# Fitting a minibinder to ribosomal protein uL5

This site on large ribosomal subunit protein uL5, from the Patescibacteria group, mixes greasy side chains with charged ones across helices and loops. A binder has to cover the former without stranding the latter away from water or a polar partner.

Target sequence: MISMKEKYNNEVVPKMTKEFGYKSPMAVPRVLKVVVNSGTGKNRDKKDAIEIVIKHLALITGQKTSPRPTKKAIASFKTREGMVIGYMATLRGQRMYDFLDRMVNLAIPRMRDFRGIPLRSIDQGGNLSLGMREHIVFPEMIGEDVRSIFGFEVTVVTSAKSKKEAAELFRLLGFPLQR

Starting minibinder, 94 residues: DVLARLDEFFQILLDYQLELVDLYRAGDLTPRAKRRATRRARRRIERFIRRLERSPNAARYRDLIEYGRLVADVIANPKKRVNHYQWPRRIMRQ

Structure prediction before any mutation:
Amino acid sequence: MISMKEKYNNEVVPKMTKEFGYKSPMAVPRVLKVVVNSGTGKNRDKKDAIEIVIKHLALITGQKTSPRPTKKAIASFKTREGMVIGYMATLRGQRMYDFLDRMVNLAIPRMRDFRGIPLRSIDQGGNLSLGMREHIVFPEMIGEDVRSIFGFEVTVVTSAKSKKEAAELFRLLGFPLQR
Amino acid sequence: DVLARLDEFFQILLDYQLELVDLYRAGDLTPRAKRRATRRARRRIERFIRRLERSPNAARYRDLIEYGRLVADVIANPKKRVNHYQWPRRIMRQ
């Protein structure tokens, strides 16, 4: 099986050029970065649960996560400005493609009740958001502690200028979109 | 197809993890219950490996067979590690 990066260069670029009439290969939409983010605000007093999020996101992404502080105090959630409310990682380059390959081919097929990514998950700016409800579907979790299961969001940022172009990009890359 | 066999292998591993999750949520994840679940998973992995080794395509499965053996060892020994990032990547690129 060819990698998503190879699929982009060998299949996506020529097919989208023909379909949309781009004037050069550099005009064809591409994945720019992937943002992985998990909120920990509900668990801010549970150090063990937070440590699991930090450790397991790092294993899943292949890089250290960054704390995500709030800029705004929100009294209803007892949050203060500067409080860490989650952890995130931004993936680019080869690490990004390796993560997407594992997500699309290994993790997503393991999700309970997965019925395809709905087209509404792609915004008008051409970015895809997908929630992973249980992080344990990733192969990196084999042998890890199963006592703290968390979800996280994956945002796939593209250079597409429309939802239609982004949907075709994701379809040709092998993302399991709903019809 | 190597990807189909890798998918099969990951289903074995996910079944094992979900068993542990179910035991934990029920309050039944004792060391004894965990050892039993782990032994069952290791036996499934070993049977899967033997099937690959007996296949006419065994040479194509060499990396997957090695990965499977390492995982079977790791789930029984918490001090050991397998690179779950690099192994599936290597296998998928074959």
């Amino acid at each position: 099986m060819i990698s998503m990066k190879e699929k982009y260069n060998n299949e996506v670029v020529p097919k989208m050029t023909k379909e949309f009439g781009y004037k050069s290969p550099m005009a064809v939409p591409r994945v720019l970065k992937v943002v992985v983010n998990s909120g920990t605000g509900k668990n801010r007093d549970k150090k063990d649960a937070i440590e699991i999020v930090i450790k397991h996101l790092a294993l899943i992404t292949g890089q250290k996560t960054s704390p995500r502080p709030t800029k705004k105090a929100i009294a209803s959630f007892k949050t203060r400005e500067g409080m860490v409310i989650g952890y995130m990682a931004t993936l680019r380059g080869q690490r990004m493609y390796d993560f997407l390959d594992r997500m699309v081919n290994l993790a997503i097929p393991r999700m309970r009740d997965f019925r395809g990514i709905p087209l509404r998950s792609i915004d008008q700016g051409g970015n895809l958001s997908l929630g992973m409800r249980e992080h344990i579907v990733f192969p990196e979790m084999i042998g890890e502690d199963v006592r703290s299961i968390f979800g996280f969001e994956v945002t796939v940022v593209t250079s597409a200028k429309s939802k239609k172009e982004a949907a075709e990009l994701f379809r040709l890359l092998g993302f399991p979109l709903q019809r | 197809d190597v990807l189909a066999r890798l998918d099969e292998f990951f289903q074995i591993l996910l079944d094992y993890q979900l068993e542990l999750v179910d035991l934990y949520r029920a309050g039944d994840l004792t060391p004894r219950a965990k050892r039993r679940a782990t032994r069952r998973a290791r036996r499934r992995i070993e049977r899967f490996i033997r099937r690959l080794e007996r296949s006419p395509n065994a040479a194509r499965y060499r990396d997957l067979i090695e990965y499977g053996r390492l995982v079977a060892d790791v789930i029984a020994n918490p001090k050991k590690r397998v690179n779950h990032y690099q192994w599936p990547r290597r296998i998928m690129r074959q």

All structures and binding outcomes here are computed, not measured. Each candidate is built on the baseline, the best design so far, and compared with it.

## L14P

Problem: Is L14P a substitution I'd regret ordering?

Solution: Probably; predicted binding gets worse. Binder Leu14, in helix 1, rests against target Arg110, whereas the proline candidate has no reliable pose. Proline lacks the backbone NH that a helix needs, so it may distort this one. Leucine stays.

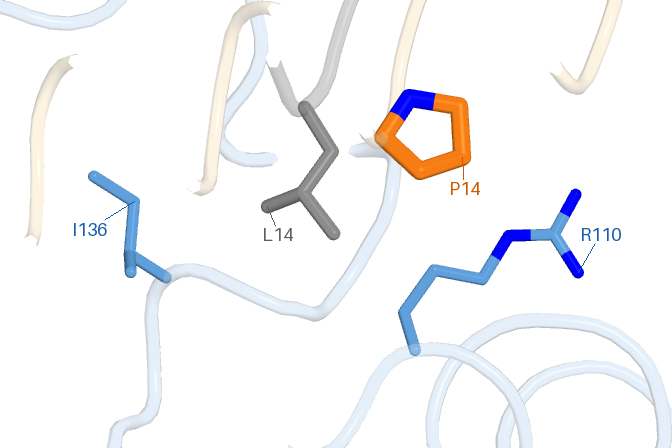
L14P near target Arg110 and Ile136, with the old side chain gray, the new one orange and target residues blue. Each close-up shows one of several predicted models, with close polar atoms joined by dashes; some don't hold up in repeat predictions, and the text doesn't count them.

## V21E

Problem: V21E would impair recognition of the target. True?

Solution: True, in the prediction. Val21, in binder helix 1, nestles against target Val146 and Ile149. With glutamate, no trustworthy pose emerges, plausibly because burying a charge against those greasy residues is costly. The baseline holds.

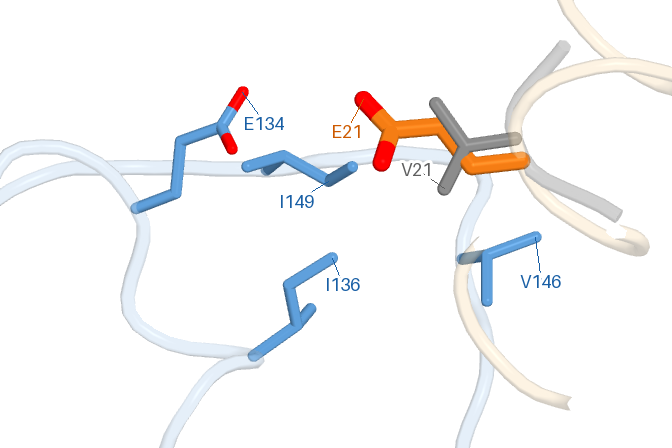
V21E near target Glu134, Ile136, Val146 and Ile149.

## D7A

Problem: What should we expect D7A to do to binding strength?

Solution: Probably nothing; the predictions are about level. In binder helix 1, alanine loses Asp7's salt bridge to target Arg110 but keeps the backbone hydrogen bond. The charge pair appears dispensable, but with nothing gained, Asp7 stays.

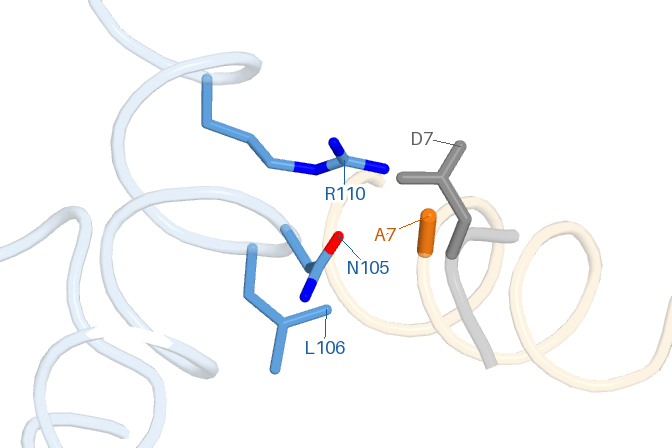
D7A beside target Asn105, Leu106 and Arg110.

## D7Q and H84F

Problem: Would this candidate outcompete the baseline?

Solution: Plausibly not; they are predicted to be evenly matched. Binder Gln7 trades target Arg110 for a hydrogen bond to the target's Asn105 backbone. In a binder loop, Phe84 covers target Pro139 and Ile142 as histidine does, and adds Glu140. Neither substitution is kept.

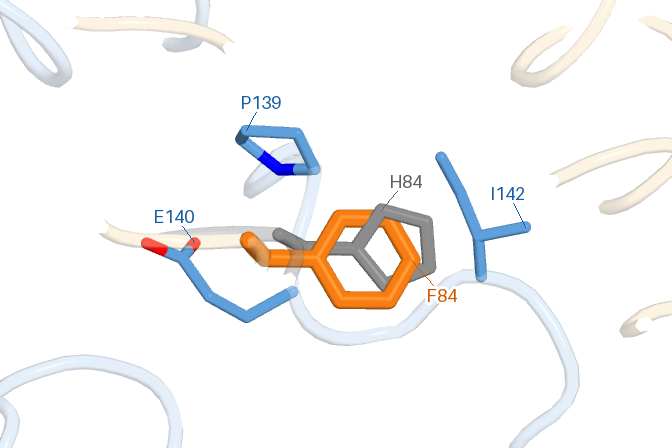
H84F against target Pro139, Glu140 and Ile142.

## Y85R

Problem: Would I regret ordering Y85R?

Solution: No, it improves predicted binding. Tyr85, in binder helix 4, hydrogen-bonds to target Asp98 and leans on Arg102. Arginine still lies against Arg102 but bonds to the target's Leu59 backbone, while binder Met92 gains a backbone hydrogen bond with target Met1. These bonds may outweigh the cost of neighboring positive charges. Y85R enters the baseline.

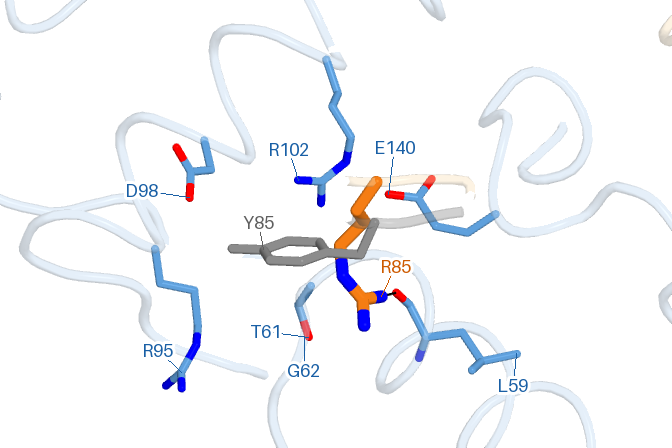
Y85R among target Leu59, Asp98, Arg102 and Glu140.

## L14H and V74R

Problem: L14H with V74R would impair recognition. True?

Solution: Not true; predicted recognition improves greatly. Binder His14 keeps leucine's contact with target Arg110 and also reaches Ile136 and Val137. In binder helix 3, where Val74 has no lasting partner, arginine hydrogen-bonds to the target's Gly143 backbone and pairs its charge with Glu144. Either substitution could drive the gain, and both carry forward.

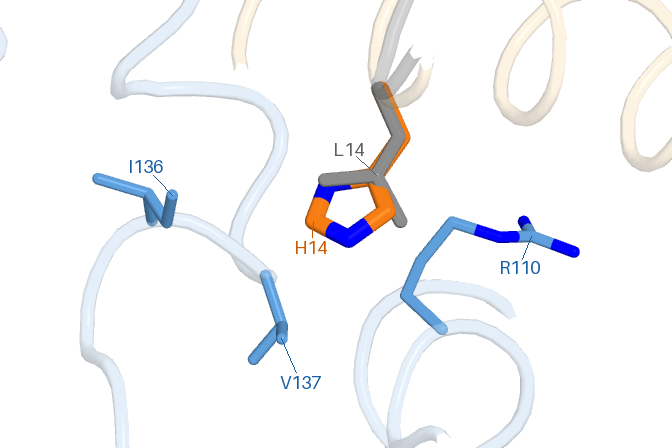
L14H beside target Arg110, Ile136 and Val137.

## R85Y

Problem: What would R85Y do to binding strength, if anything?

Solution: It is predicted to weaken it. Tyrosine recovers its hydrogen bond to target Asp98, but the bonds to the target's Leu59 and Met1 backbones disappear. This mirrors the earlier comparison, and Arg85 stays.

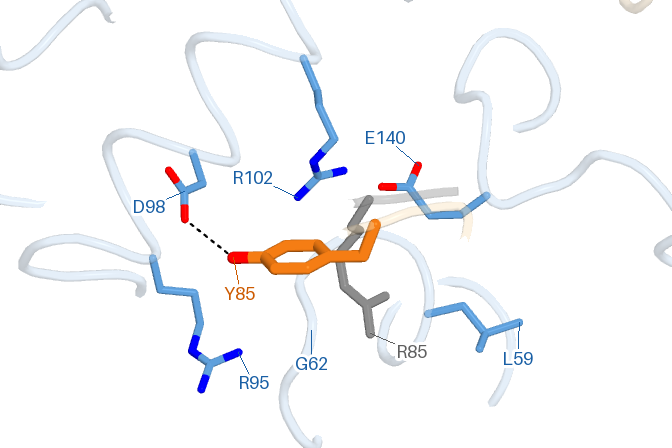
R85Y among target Leu59, Asp98 and Arg102.

## L6R and R25M

Problem: Would this candidate beat the baseline to the target?

Solution: No, it is predicted to lose badly. In binder helix 1, Arg6 replaces leucine's greasy contact with target Leu106 with a hydrogen bond to the Asn105 backbone. Binder position 25 only grazes the target either way. The pose shifts, and binder Asp7 and Gln11 lose their polar links to target Arg110. Lost hydrophobic packing is a plausible cause, though neither substitution is tested alone. Both are dropped.

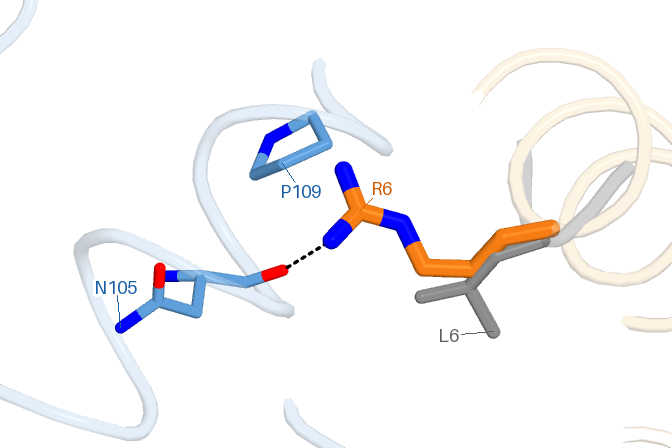
L6R near target Asn105 and Pro109, with the old binder laid onto the new pose.

## L13E and L29M

Problem: Is this pair an order I'd regret?

Solution: Probably; predicted binding gets much worse. In binder helix 1, Glu13 touches target Ile142 as leucine does, putting a charge against a hydrocarbon. Binder Asp7 and Gln11 again lose their bonds to target Arg110. Binder loop position 29 makes no persistent contact before or after, so suspicion falls on Glu13, without proof. The baseline stands.

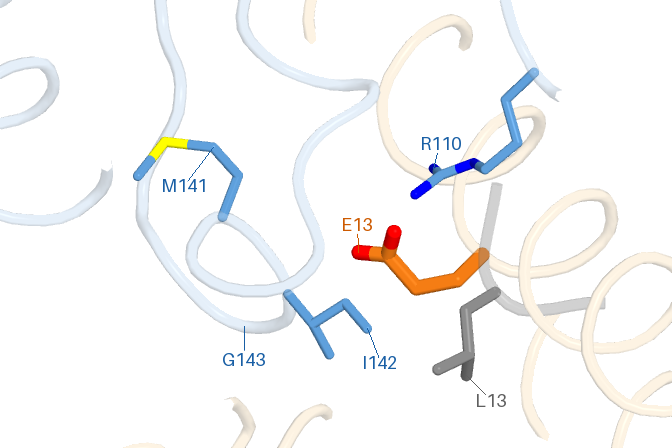
L13E near target Arg110, Met141 and Ile142.

## L3Y and R85I

Problem: L3Y with R85I would impair recognition. True?

Solution: True, modelled recognition suffers. Tyr3, in binder helix 1, keeps leucine's contact with target Met1 and adds a hydrogen bond to the Asn105 backbone. But isoleucine's side chain cannot make Arg85's bond to target Leu59, and binder Met92 slips off target Asn105 and Leu106. The losses seem to outweigh the gain, and neither substitution is kept.

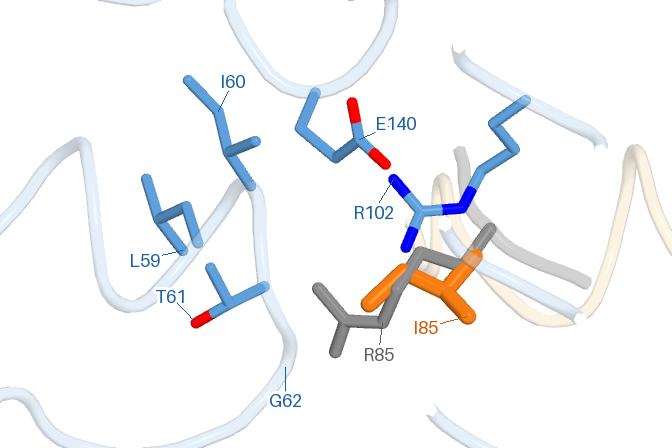
R85I near target Leu59, Arg102 and Glu140.

## M92T and R93V

Problem: How should M92T with R93V affect binding strength?

Solution: The prediction is weaker binding. In binder helix 4, Met92 touches target Met1, Asn105 and Leu106, while Arg93 meets target Ser3 and forms a salt bridge with Asp98. Their shorter replacements hold no stable contacts, perhaps for lack of reach, and the pose moves. The baseline is unchanged.

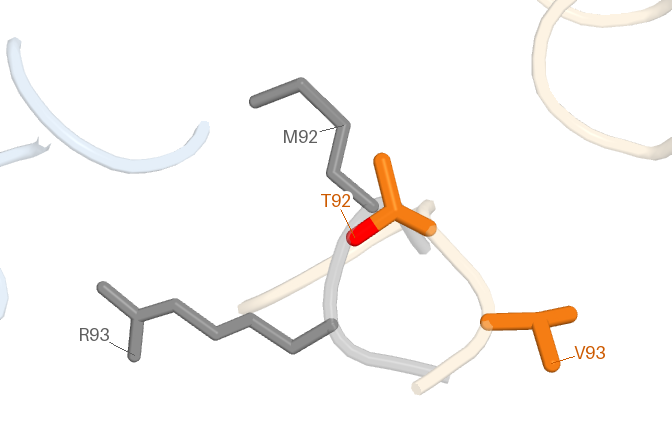
M92T and R93V, with the old binder laid onto the new pose and no target residue close enough to draw.

## L13W

Problem: Would the L13W candidate outcompete the baseline?

Solution: No, it is expected to lose by a wide margin. Tryptophan keeps leucine's contact with target Ile142 and adds Gly143, but binder Gln11, His14 and Gln17 lose interactions with target Arg110, Val137 and Ile142, respectively. The bulky ring may stop helix 1 from seating closely. It is not kept.

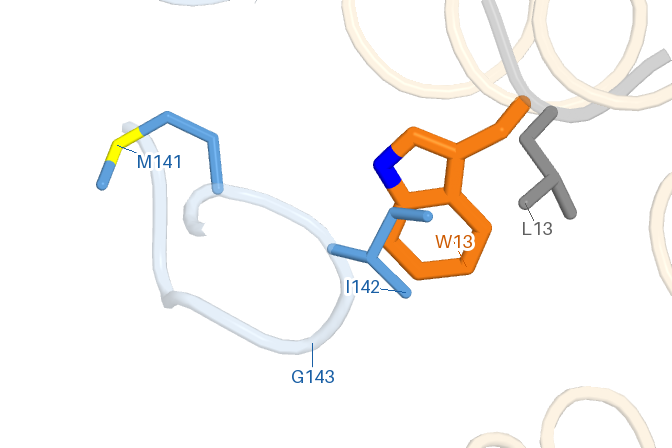
L13W against target Met141, Ile142 and Gly143.

## D7Q

Problem: Would I regret ordering D7Q alone?

Solution: Not really; predicted binding is about unchanged. Glutamine gives up the salt bridge to target Arg110 for a backbone hydrogen bond with it, and also bonds to the target's Asn105 backbone. Position 7 again looks tolerant, and Asp7 remains.

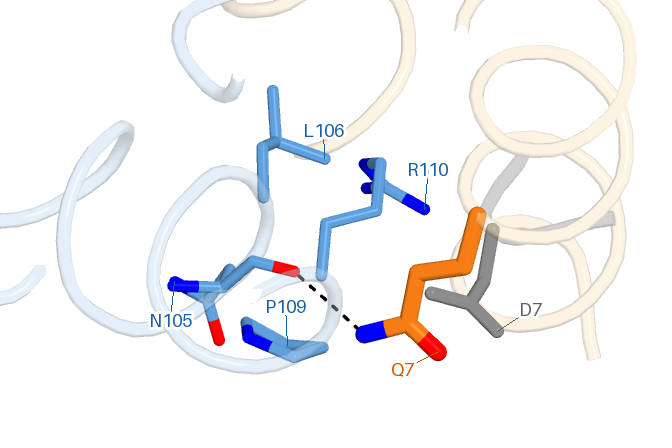
D7Q beside target Asn105, Pro109 and Arg110.

## F10L

Problem: F10L would impair recognition. True?

Solution: Not true; computed recognition improves. Phe10, in binder helix 1, touches target Leu106, Arg110 and Pro139, and leucine keeps Leu106 and Pro139. No new contact explains the gain, though a smaller hydrophobic side chain may fit more comfortably. F10L joins the baseline.

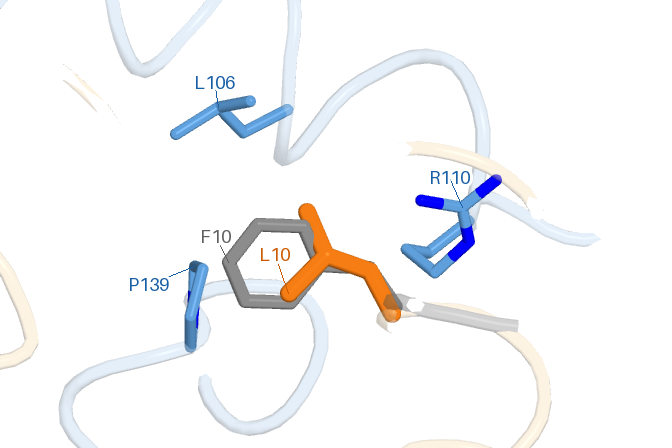
F10L among target Leu106, Arg110 and Pro139.

## H14V

Problem: What would you expect H14V to do to binding?

Solution: Weaken it sharply, by prediction. Valine still meets target Arg110 but loses histidine's contacts with Ile136 and Val137, and binder Arg93 lets go of target Ser3 and Asp101. Reach at position 14 seems to matter, and valine is also a poor helix former. His14 stays.

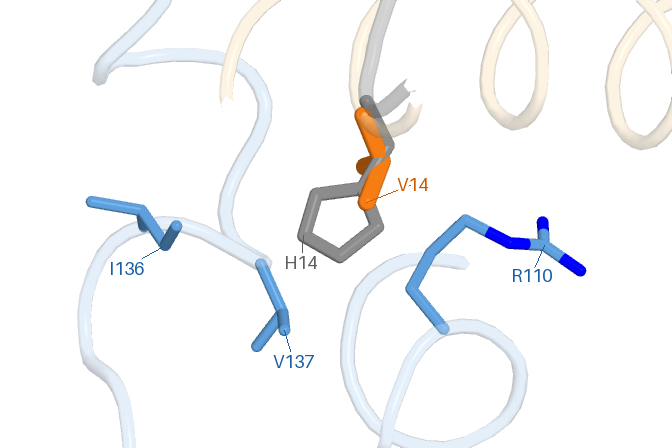
H14V beside target Arg110, Ile136 and Val137.

## L13A

Problem: Would the L13A candidate outcompete the baseline?

Solution: Yes, the prediction says it would. Alanine still touches target Ile142, although binder Leu20 loses contact with target Val146. Given the glutamate and tryptophan results, a reasonable inference is that this spot is tight and suits a small, nonpolar side chain. L13A is kept.

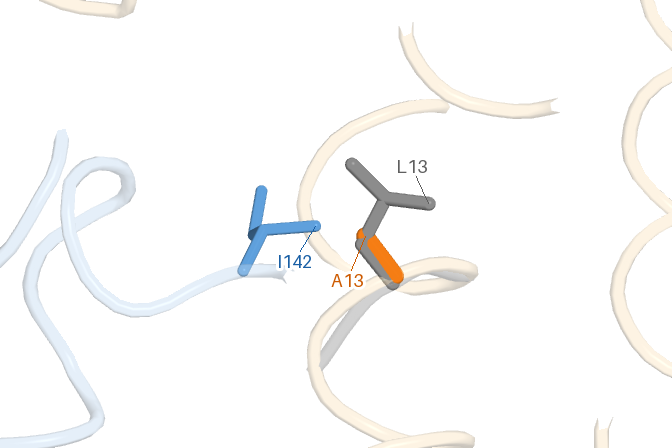
L13A against target Ile142.

## The final design

The best design carries F10L, L13A, L14H, V74R and Y85R. Its interface is confidently modelled, and its predicted binding is far better than the starting design's.

Final sequence: DVLARLDEFLQIAHDYQLELVDLYRAGDLTPRAKRRATRRARRRIERFIRRLERSPNAARYRDLIEYGRLVADRIANPKKRVNHRQWPRRIMRQ

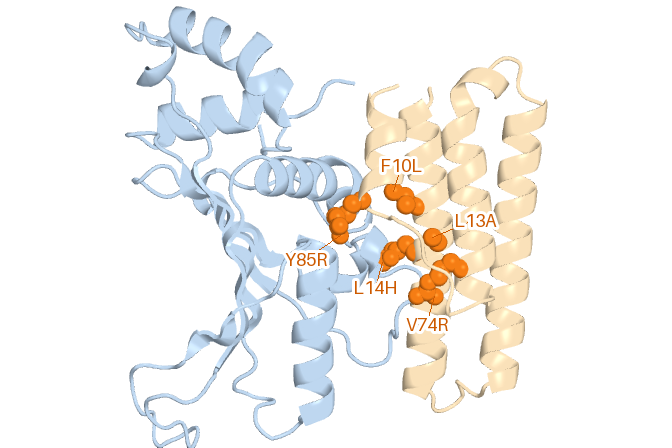
The final complex, with the target pale blue, the binder pale orange and side chains that differ from the start as orange spheres.

## What this target wants

Binder helix 1 carries much of the interface. The predictions favor leucine at 10 against target Leu106, alanine at 13 against target Ile142, and histidine at 14 spanning target Arg110, Ile136 and Val137. Position 21 suits a hydrophobic residue facing target Val146 and Ile149, while position 7 accepts aspartate, alanine or glutamine.

Elsewhere, they favor arginine over tyrosine at binder position 85, although its bond to target Leu59 is not seen in the final model. Binder Arg74, favored together with His14, complements target Gly143 and Glu144, and Met92 lies across target Met1, Asn105 and Leu106.

The predictions argue against proline or valine at binder position 14, bulk at 13 and negative charge at 21. Less certainly, because the evidence comes from paired substitutions, they discourage charge at 6 or 13, isoleucine at 85, and shortening 92 and 93 together.